The starting design was an antibody Fv set against TsaE, a tRNA threonylcarbamoyladenosine biosynthesis protein from Bdellovibrionales. Its light chain lay across a helix and a neighbouring loop, while its heavy chain reached the same loop and both ends of the target sequence. All structures and effects described here came from prediction, not measurement, and real binding may differ.

Target sequence: MSDKKSLFQFEVDQISDYQKIIHAMKAFLSVKTCVLLHGDLAAGKTTFVQEFCRSFAIENVSSPTFSIHQSYKNTQIQIDHFDLYRLENAEDIETSGLWDVFAKDRGLIFIEWPSRIEIQDLPLDWKLFDVQFQVVSGEKRIVTVNLLN

Starting design: VH: EVQLQESGPSLVKPSQTLSLTCSVTGDSVTDNGASWIRKFPGNKLEYMGYINFSGNAHYHPSLKSRISITRDTSKNQHYLQLSSVTTEDTATYYCANNGGAYWGEGTLVTVSA VL: DIVLTQSPATLSVTPGDSVSLSCRASQSVKKVLHWYQQKSHESPRLLIKYASTLESGIPSRFSGSGSGTDFTLSINSVETEDFGMYFCQQFGIKTITFGGGTKLEIK

Folding the sequences together gives this model.
Amino acid sequence: MSDKKSLFQFEVDQISDYQKIIHAMKAFLSVKTCVLLHGDLAAGKTTFVQEFCRSFAIENVSSPTFSIHQSYKNTQIQIDHFDLYRLENAEDIETSGLWDVFAKDRGLIFIEWPSRIEIQDLPLDWKLFDVQFQVVSGEKRIVTVNLLN
Amino acid sequence: EVQLQESGPSLVKPSQTLSLTCSVTGDSVTDNGASWIRKFPGNKLEYMGYINFSGNAHYHPSLKSRISITRDTSKNQHYLQLSSVTTEDTATYYCANNGGAYWGEGTLVTVSA
Amino acid sequence: DIVLTQSPATLSVTPGDSVSLSCRASQSVKKVLHWYQQKSHESPRLLIKYASTLESGIPSRFSGSGSGTDFTLSINSVETEDFGMYFCQQFGIKTITFGGGTKLEIK
């Protein structure tokens, strides 16, 4: 994506450090926002989504690695969380309901393992963030937040 | 309620630059981006280009050498410039949000000597 | 460029008829396709988003189906206000194109 713009970079040593990143990102969210989460297994992607949900008073968030898709809603926000790790082809992606979620008038979509899809096929009316989790040492991460459009 | 309104000249001479303004109310230009579309005689639509959330513009390849789409977020306006116009650029010009739910009323621009 | 081919170019019907309009893409657009209506002297009106989701305020006699390359707009029991042009549009962030349109007219 030639439009990629680096917004923030944070060091994370503990789960509570994610709240600083989330607070910074909230100033840039659109009514329709999609967050692409990059990182190896156990790099902190699902934990980040859990903390993001918590910041909207949504608790008991589970990993969608096996269910593919988890959806959360309250009076303020609709959140859809996908993990594409187990999906292998375009038919799997369509069956997951990913493209149907983009038809909503508002919401926040988190996608783990976004390399399973062609980012250039994403709709132009959703604001796209790219969040990269880099493990520096056993407990340290560097989290880089980019705006893709 | 989101509303868009096009403004600018209705008549432009060949070789000149066509300049149009889209004024947006009920929404921020930084929240949704904006698109420019034109309708030719004969009911054919052409997507001209858009400006995204970051302020980057993307253009139809056939127009890339002579089109510019920009914005002024303080005025909540988008702008279209099309240089070196010919009579083939005669069309009704629309602005719309990138999602396609909201369109301006359109403005007919005639290119004629 | 992704080419969208709409057929038929013109469809003449009597109010009360049910119709289907076709849009075919030169390569897969997944479900990233909108349908618009445009009546004489009006701006385009979004009818169906993402191939099958009815836009708010659009009558339920309109429906959309399809994914990939083959898409259909259906109107169940056409009403007199439905006559006009119908366009499909694909809108991925890399390419945005319209189909050539189908004119729905009174028989």

Residues are numbered sequentially along each chain, not by an antibody scheme. Heavy-chain CDR-H2 met target D3 and N149, and light-chain CDR-L3 ran along target Q120 to L124. Light-chain CDR-L1 and CDR-L2 covered target W99 to A103. Each step mutated the incumbent, the best design so far, and was compared with it.

## Step 1

Heavy-chain F53W was paired with light-chain G92D. F53 had rested against target D125, W126, K127 and N149, while G92 had only grazed target Q120, D121, L122 and L124. The pair was predicted to impair binding severely and was dropped. The variant could not be placed reliably, so its contacts are unknown. Crowding by tryptophan or repulsion between the new aspartate and target D121 may have contributed.

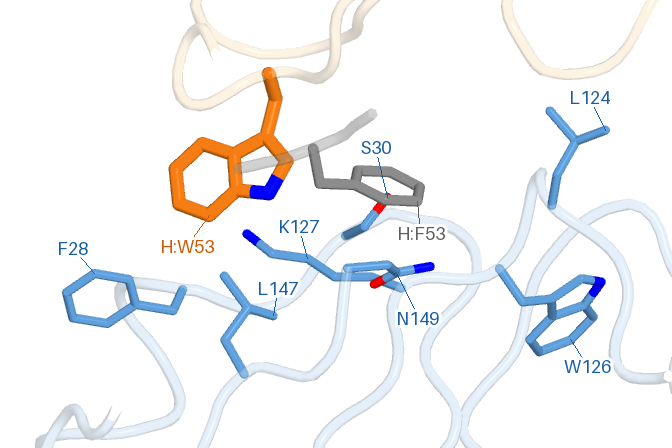
Heavy-chain F53W, laid onto the earlier pose near target W126, K127 and N149, with the old side chain gray, the new one orange and target residues blue. The close-ups each come from a single predicted structure, whose polar contacts are dashed; some don't hold up in repeat predictions, and the text doesn't count them.

## Step 2

Heavy-chain F53L and S54G altered the same aromatic residue and the adjacent serine, which had hydrogen-bonded to the backbone of target N149. Binding was predicted to be impaired, and the incumbent stayed. L53 retained only target K127, and G54 lost the N149 bonds, although heavy-chain N52 gained one. The smaller residues probably covered this surface less well.

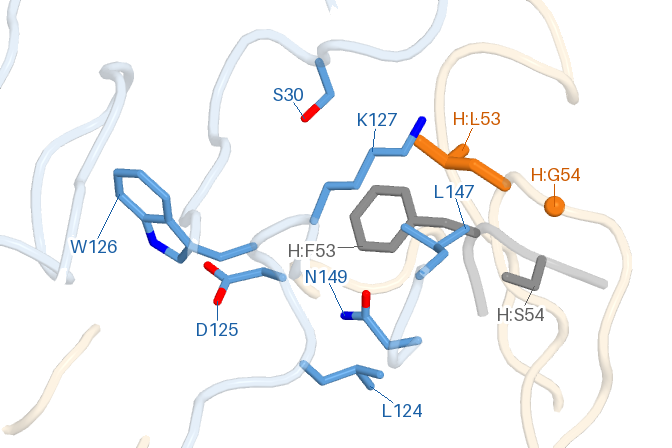
Heavy-chain F53L and S54G beside target D125, W126, K127 and N149.

## Step 3

Heavy-chain G33L replaced a CDR-H1 glycine with no lasting contact. Light-chain K30N replaced a lysine that had touched target W99 and formed a salt bridge with D121. Together they were predicted to improve binding, and both were carried forward. L33 reached target L124, which heavy-chain N98 ceased to touch, and N30 kept W99 without the salt bridge. Better hydrophobic cover of L124 may have helped, but neither mutation was tested alone.

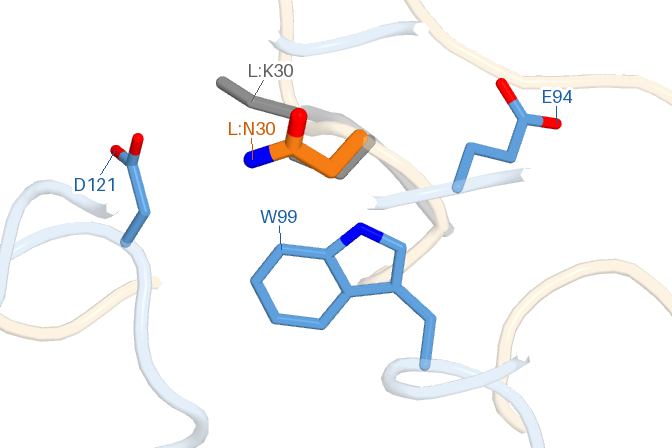
Light-chain K30N near target E94, W99 and D121.

## Step 4

Light-chain K31V and Y50M came next. K31 had touched target W99 and formed a salt bridge with D100. Y50 had contacted target F102, A103 and P123, with hydrogen bonds to D125 and the F102 backbone. Predicted binding was essentially unchanged, and neither mutation was kept. V31 stayed against target W99, and M50 touched W99, F102, A103 and P123. Nonpolar contact may have offset the lost polar bonds.

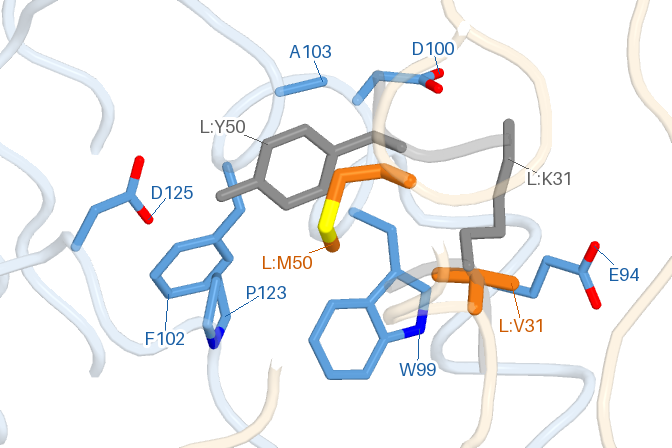
Light-chain Y50M and K31V among target W99, D100, F102, A103 and P123.

## Step 5

Light-chain Y50T shortened the same tyrosine. Light-chain I93V trimmed an isoleucine that had contacted target I119, Q120, D121 and L124 and bonded to the Q120 backbone. No clear change in binding was predicted, so the incumbent stood. T50 touched target W99 and A103, V93 only skimmed Q120 and D121, and heavy-chain D31 gained a backbone bond to target S30. The contacts did not explain why these losses cost so little.

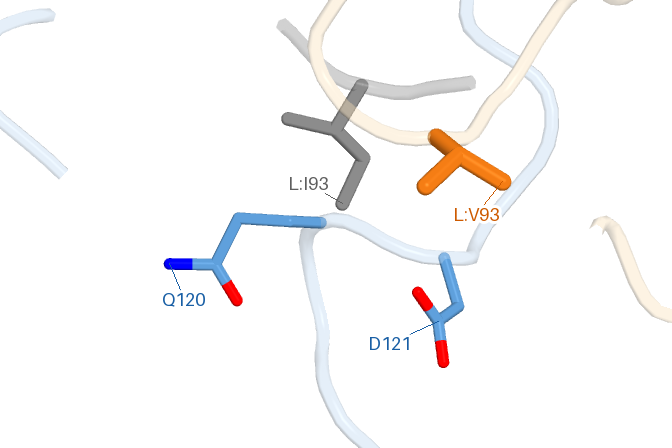
Light-chain I93V near target Q120 and D121, with the old binder laid onto the new pose.

## Step 6

Heavy-chain N52Q lengthened a residue that had hydrogen-bonded to target D3 and touched N149. Light-chain F91M replaced a ring lying against target P123 and D125. The variant was predicted to bind about as well as the incumbent and was set aside. Q52 lost the D3 bond, M91 touched target L124 and D125, and heavy-chain F53 gained a backbone bond to N149. These exchanges may have roughly balanced.

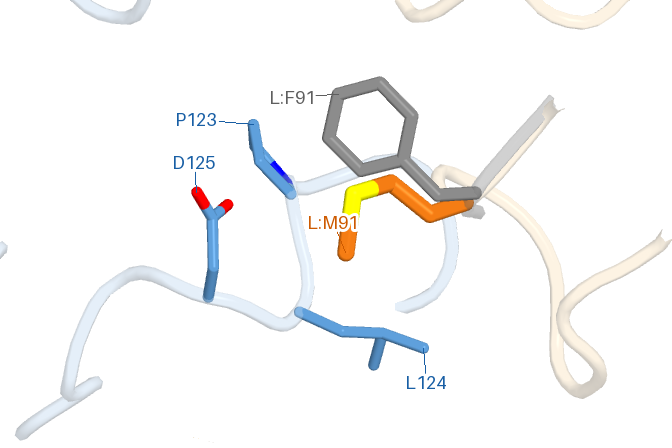
Light-chain F91M beside target P123, L124 and D125.

## Step 7

Heavy-chain N56E placed an acid where asparagine had touched target D3. Light-chain Y50W enlarged the tyrosine bonded to target F102 and D125. A large impairment of binding was predicted, and both were rejected. E56 made no stable contact, and heavy-chain N52 and H58 lost their bonds to D3. W50 kept the nonpolar contacts without the hydrogen bonds. Because steps 4 and 5 had tolerated losing those tyrosine bonds, repulsion between E56 and D3 was a likelier cause, though tryptophan's bulk could not be excluded.

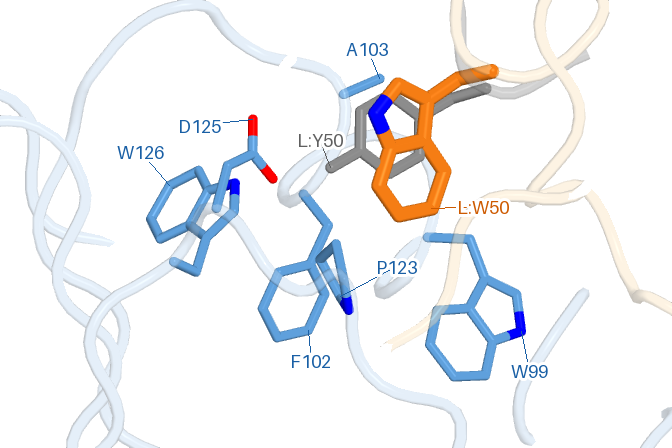
Light-chain Y50W among target W99, F102, A103, P123 and D125.

## Step 8

Heavy-chain L33N replaced the leucine touching target L124, and light-chain N30K restored lysine where asparagine had touched target W99. Predicted binding hardly moved, and the incumbent remained. N33 made no lasting contact, K30 regained its salt bridge with target D121, and light-chain I93 lost contact with Q120 and L124. The salt bridge may have compensated, but the result left the explanation for step 3 uncertain.

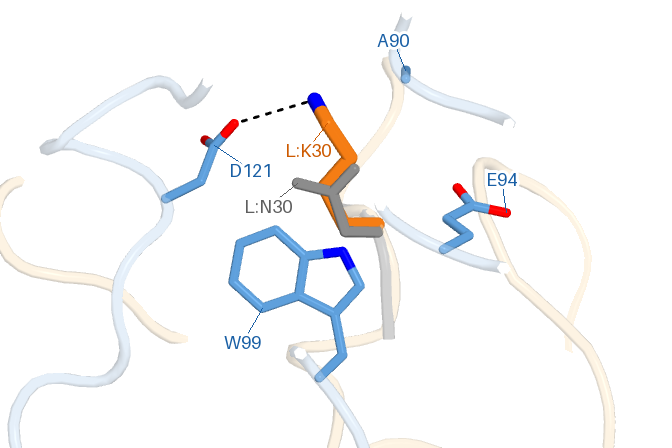
Light-chain N30K near target E94, W99 and D121.

## Step 9

Light-chain K31M and the framework mutation K49G replaced lysines that had formed salt bridges with target D100 and D105, respectively. The pair was predicted neither to improve nor to impair binding appreciably, and was not retained. M31 touched target E94 and W99, while G49 made no stable contact. Heavy-chain N98 gained contact with target L124, and light-chain N-terminal-side CDR-L3 residue F91 bonded to its backbone. Neither salt bridge appeared essential.

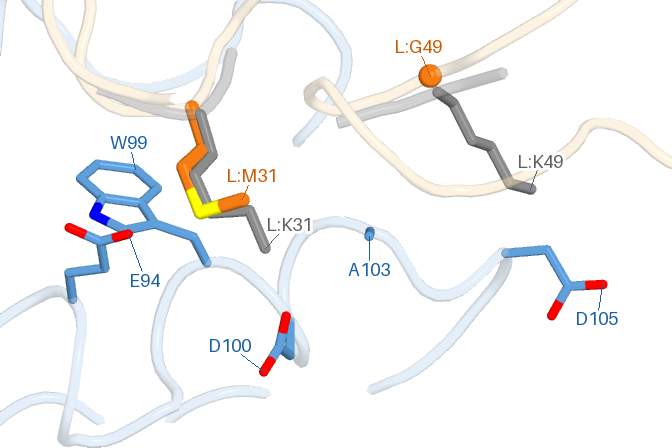
Light-chain K31M and K49G near target E94, W99, D100 and D105.

## Step 10

Heavy-chain S54E was combined with light-chain E55L and F91Y. S54 had bonded to the backbone of target N149, E55 had sat near the like-charged target D105, and F91 had touched target P123 and D125. This combination was predicted to impair binding greatly and was discarded. E54 touched target K5, L147 and N149 without the hydrogen bonds, and heavy-chain N56 lost target D3. L55 made no stable contact, and Y91 touched target L124 and D125. Disruption of CDR-H2 was a plausible cause, although the mutations were not separated.

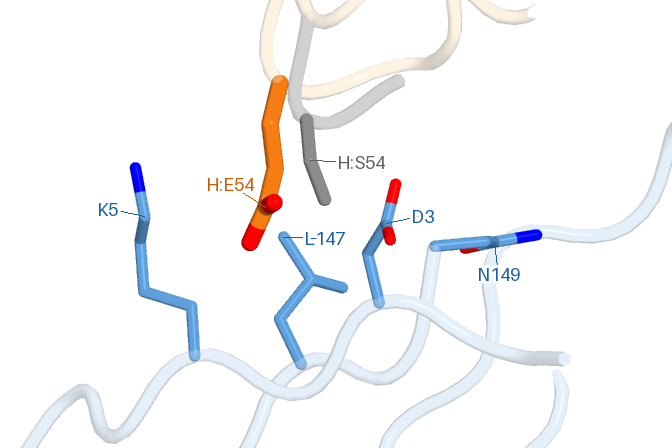
Heavy-chain S54E near target D3, K5, L147 and N149.

## Step 11

Heavy-chain D31N and light-chain E55Q neutralized acids lying near target S30 and D105, respectively. Light-chain I93R replaced the isoleucine set against target I119, Q120, D121 and L124. The prediction was for impaired binding, so the incumbent was kept. N31 and Q55 made only glancing contacts, and R93 touched just Q120, without the backbone bond. Since the shorter valine had been tolerated, a long, charged side chain probably suited this partly hydrophobic site poorly.

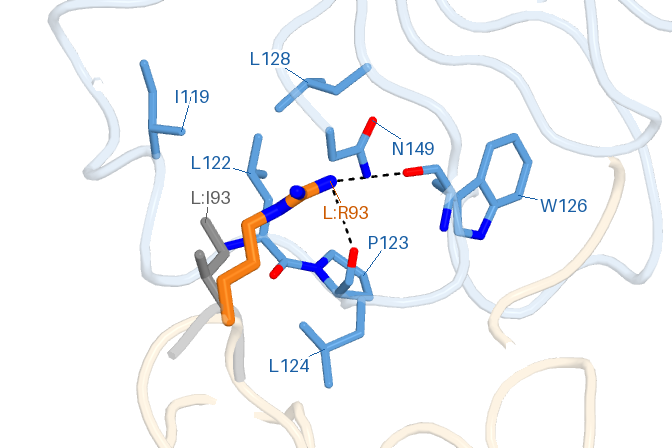
Light-chain I93R near target I119, L122, L124 and L128.

## Step 12

Light-chain G92M and I93L changed the glycine that had skimmed target Q120, L122 and L124, and the adjacent isoleucine bonded to the Q120 backbone. The pair was predicted to improve binding and entered the incumbent. M92 contacted target D121. L93 lay against target Q120, L122 and L124 and formed backbone bonds with Q120 and L122. Light-chain F91 gained a backbone bond to target L124, and heavy-chain N56 a hydrogen bond to D3. Closer backbone pairing between CDR-L3 and the target loop was the likely benefit.

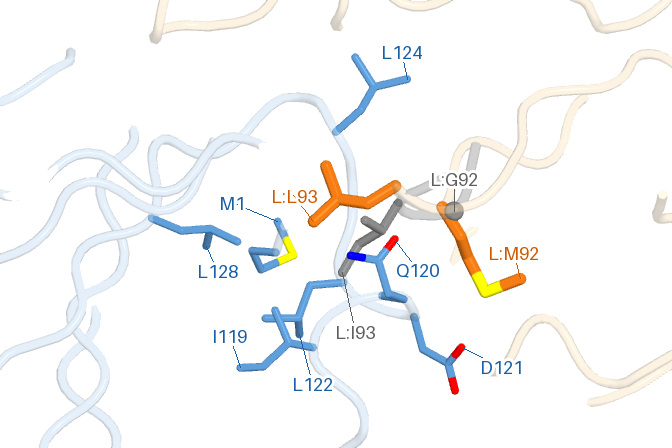
Light-chain I93L and G92M along target Q120, D121, L122 and L124.

## Step 13

Heavy-chain V29H altered a residue with no stable target contact, and light-chain L93I reversed the mutation at the leucine bonded to target Q120 and L122. Binding was predicted to stay much the same, and neither was adopted. H29 made no lasting contact, while I93 reproduced the leucine's contacts. This suggested that either isomer fitted and that G92M had mattered more in step 12.

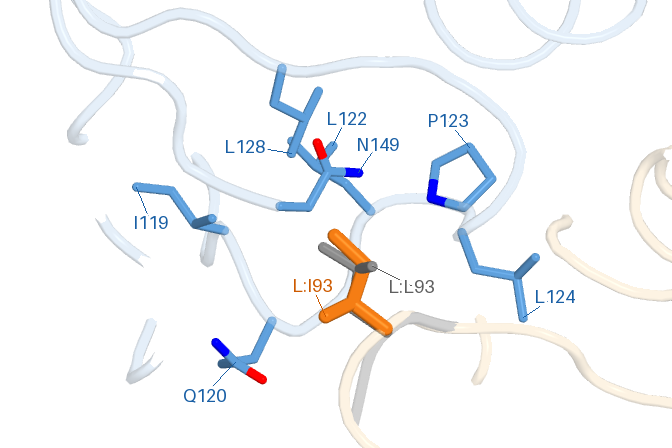
Light-chain L93I beside target Q120, L122 and L124.

## Step 14

Light-chain F91N, T95S and I96V all lay in CDR-L3. F91 had touched target P123 and L124 and bonded to the L124 backbone, I96 had touched L124, and T95 had no stable contact. An improvement in binding was predicted, and all were carried forward. N91 kept its L124 contact and bond, V96 only brushed L124, and S95 stayed clear. Light-chain N30 gained a hydrogen bond to target D121, and light-chain K31 gained packing against D100. Smaller side chains may have let the light chain settle more closely.

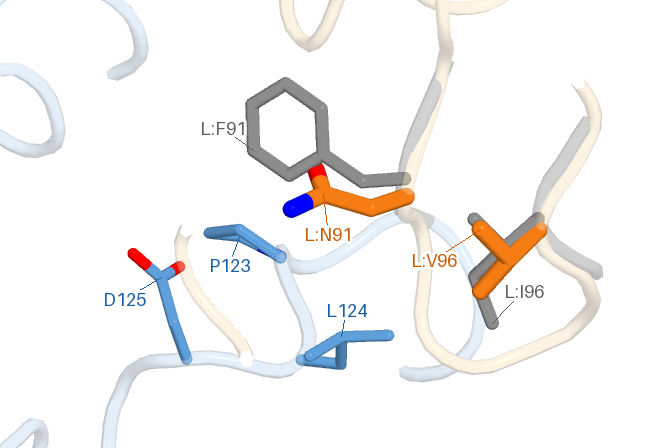
Light-chain F91N and I96V beside target P123, L124 and D125.

## Step 15

Heavy-chain D31Y replaced an aspartate hydrogen-bonded to target S30. Light-chain Y50I replaced the tyrosine that had touched target F102, A103 and P123 and bonded to D125. Little difference in binding was predicted, and the incumbent stood. Y31 made no stable contact, and I50 kept only F102 and A103. Both lost hydrogen bonds therefore seemed dispensable.

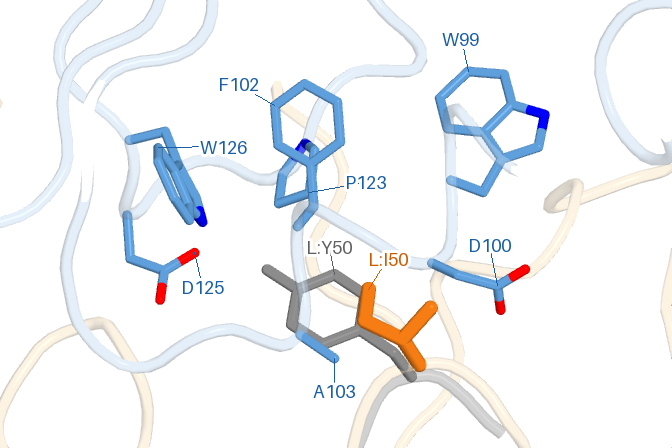
Light-chain Y50I near target F102, A103, P123 and D125.

## The final design

The best design came from step 14. It carried heavy-chain G33L and light-chain K30N, F91N, G92M, I93L, T95S and I96V. It was predicted to bind far better than the start, with a confidently modelled interface, although heavy-chain L33 no longer showed a clear target contact.

Final design: VH: EVQLQESGPSLVKPSQTLSLTCSVTGDSVTDNLASWIRKFPGNKLEYMGYINFSGNAHYHPSLKSRISITRDTSKNQHYLQLSSVTTEDTATYYCANNGGAYWGEGTLVTVSA VL: DIVLTQSPATLSVTPGDSVSLSCRASQSVNKVLHWYQQKSHESPRLLIKYASTLESGIPSRFSGSGSGTDFTLSINSVETEDFGMYFCQQNMLKSVTFGGGTKLEIK

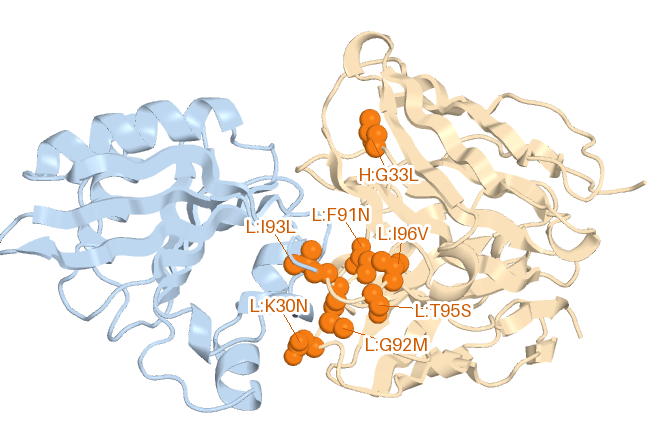
The final complex, with the target pale blue, the binder pale orange and side chains that differ from the start as orange spheres.

## What the target wants

The predictions favored a CDR-L3 paired backbone to backbone with target Q120, L122 and L124. Within the combinations tested, the preferred light-chain residues were asparagine at 91, methionine at 92, leucine or isoleucine at 93, and small side chains at 95 and 96. They also favored an intact heavy-chain CDR-H2, with F53 against target D125 to K127, S54 bonded to N149, and uncharged polar residues at 52, 56 and 58 facing D3.

Light-chain position 50, over target F102 and A103, tolerated methionine, threonine and isoleucine as well as tyrosine, and the salt bridges to target D100 and D105 appeared optional. The predictions argued against acids at heavy-chain 54 and 56 or light-chain 92, arginine at light-chain 93, tryptophan at light-chain 50 or heavy-chain 53, and shrinking heavy-chain 53 and 54 together. Each of these was tested alongside other mutations, so individual blame remains an inference.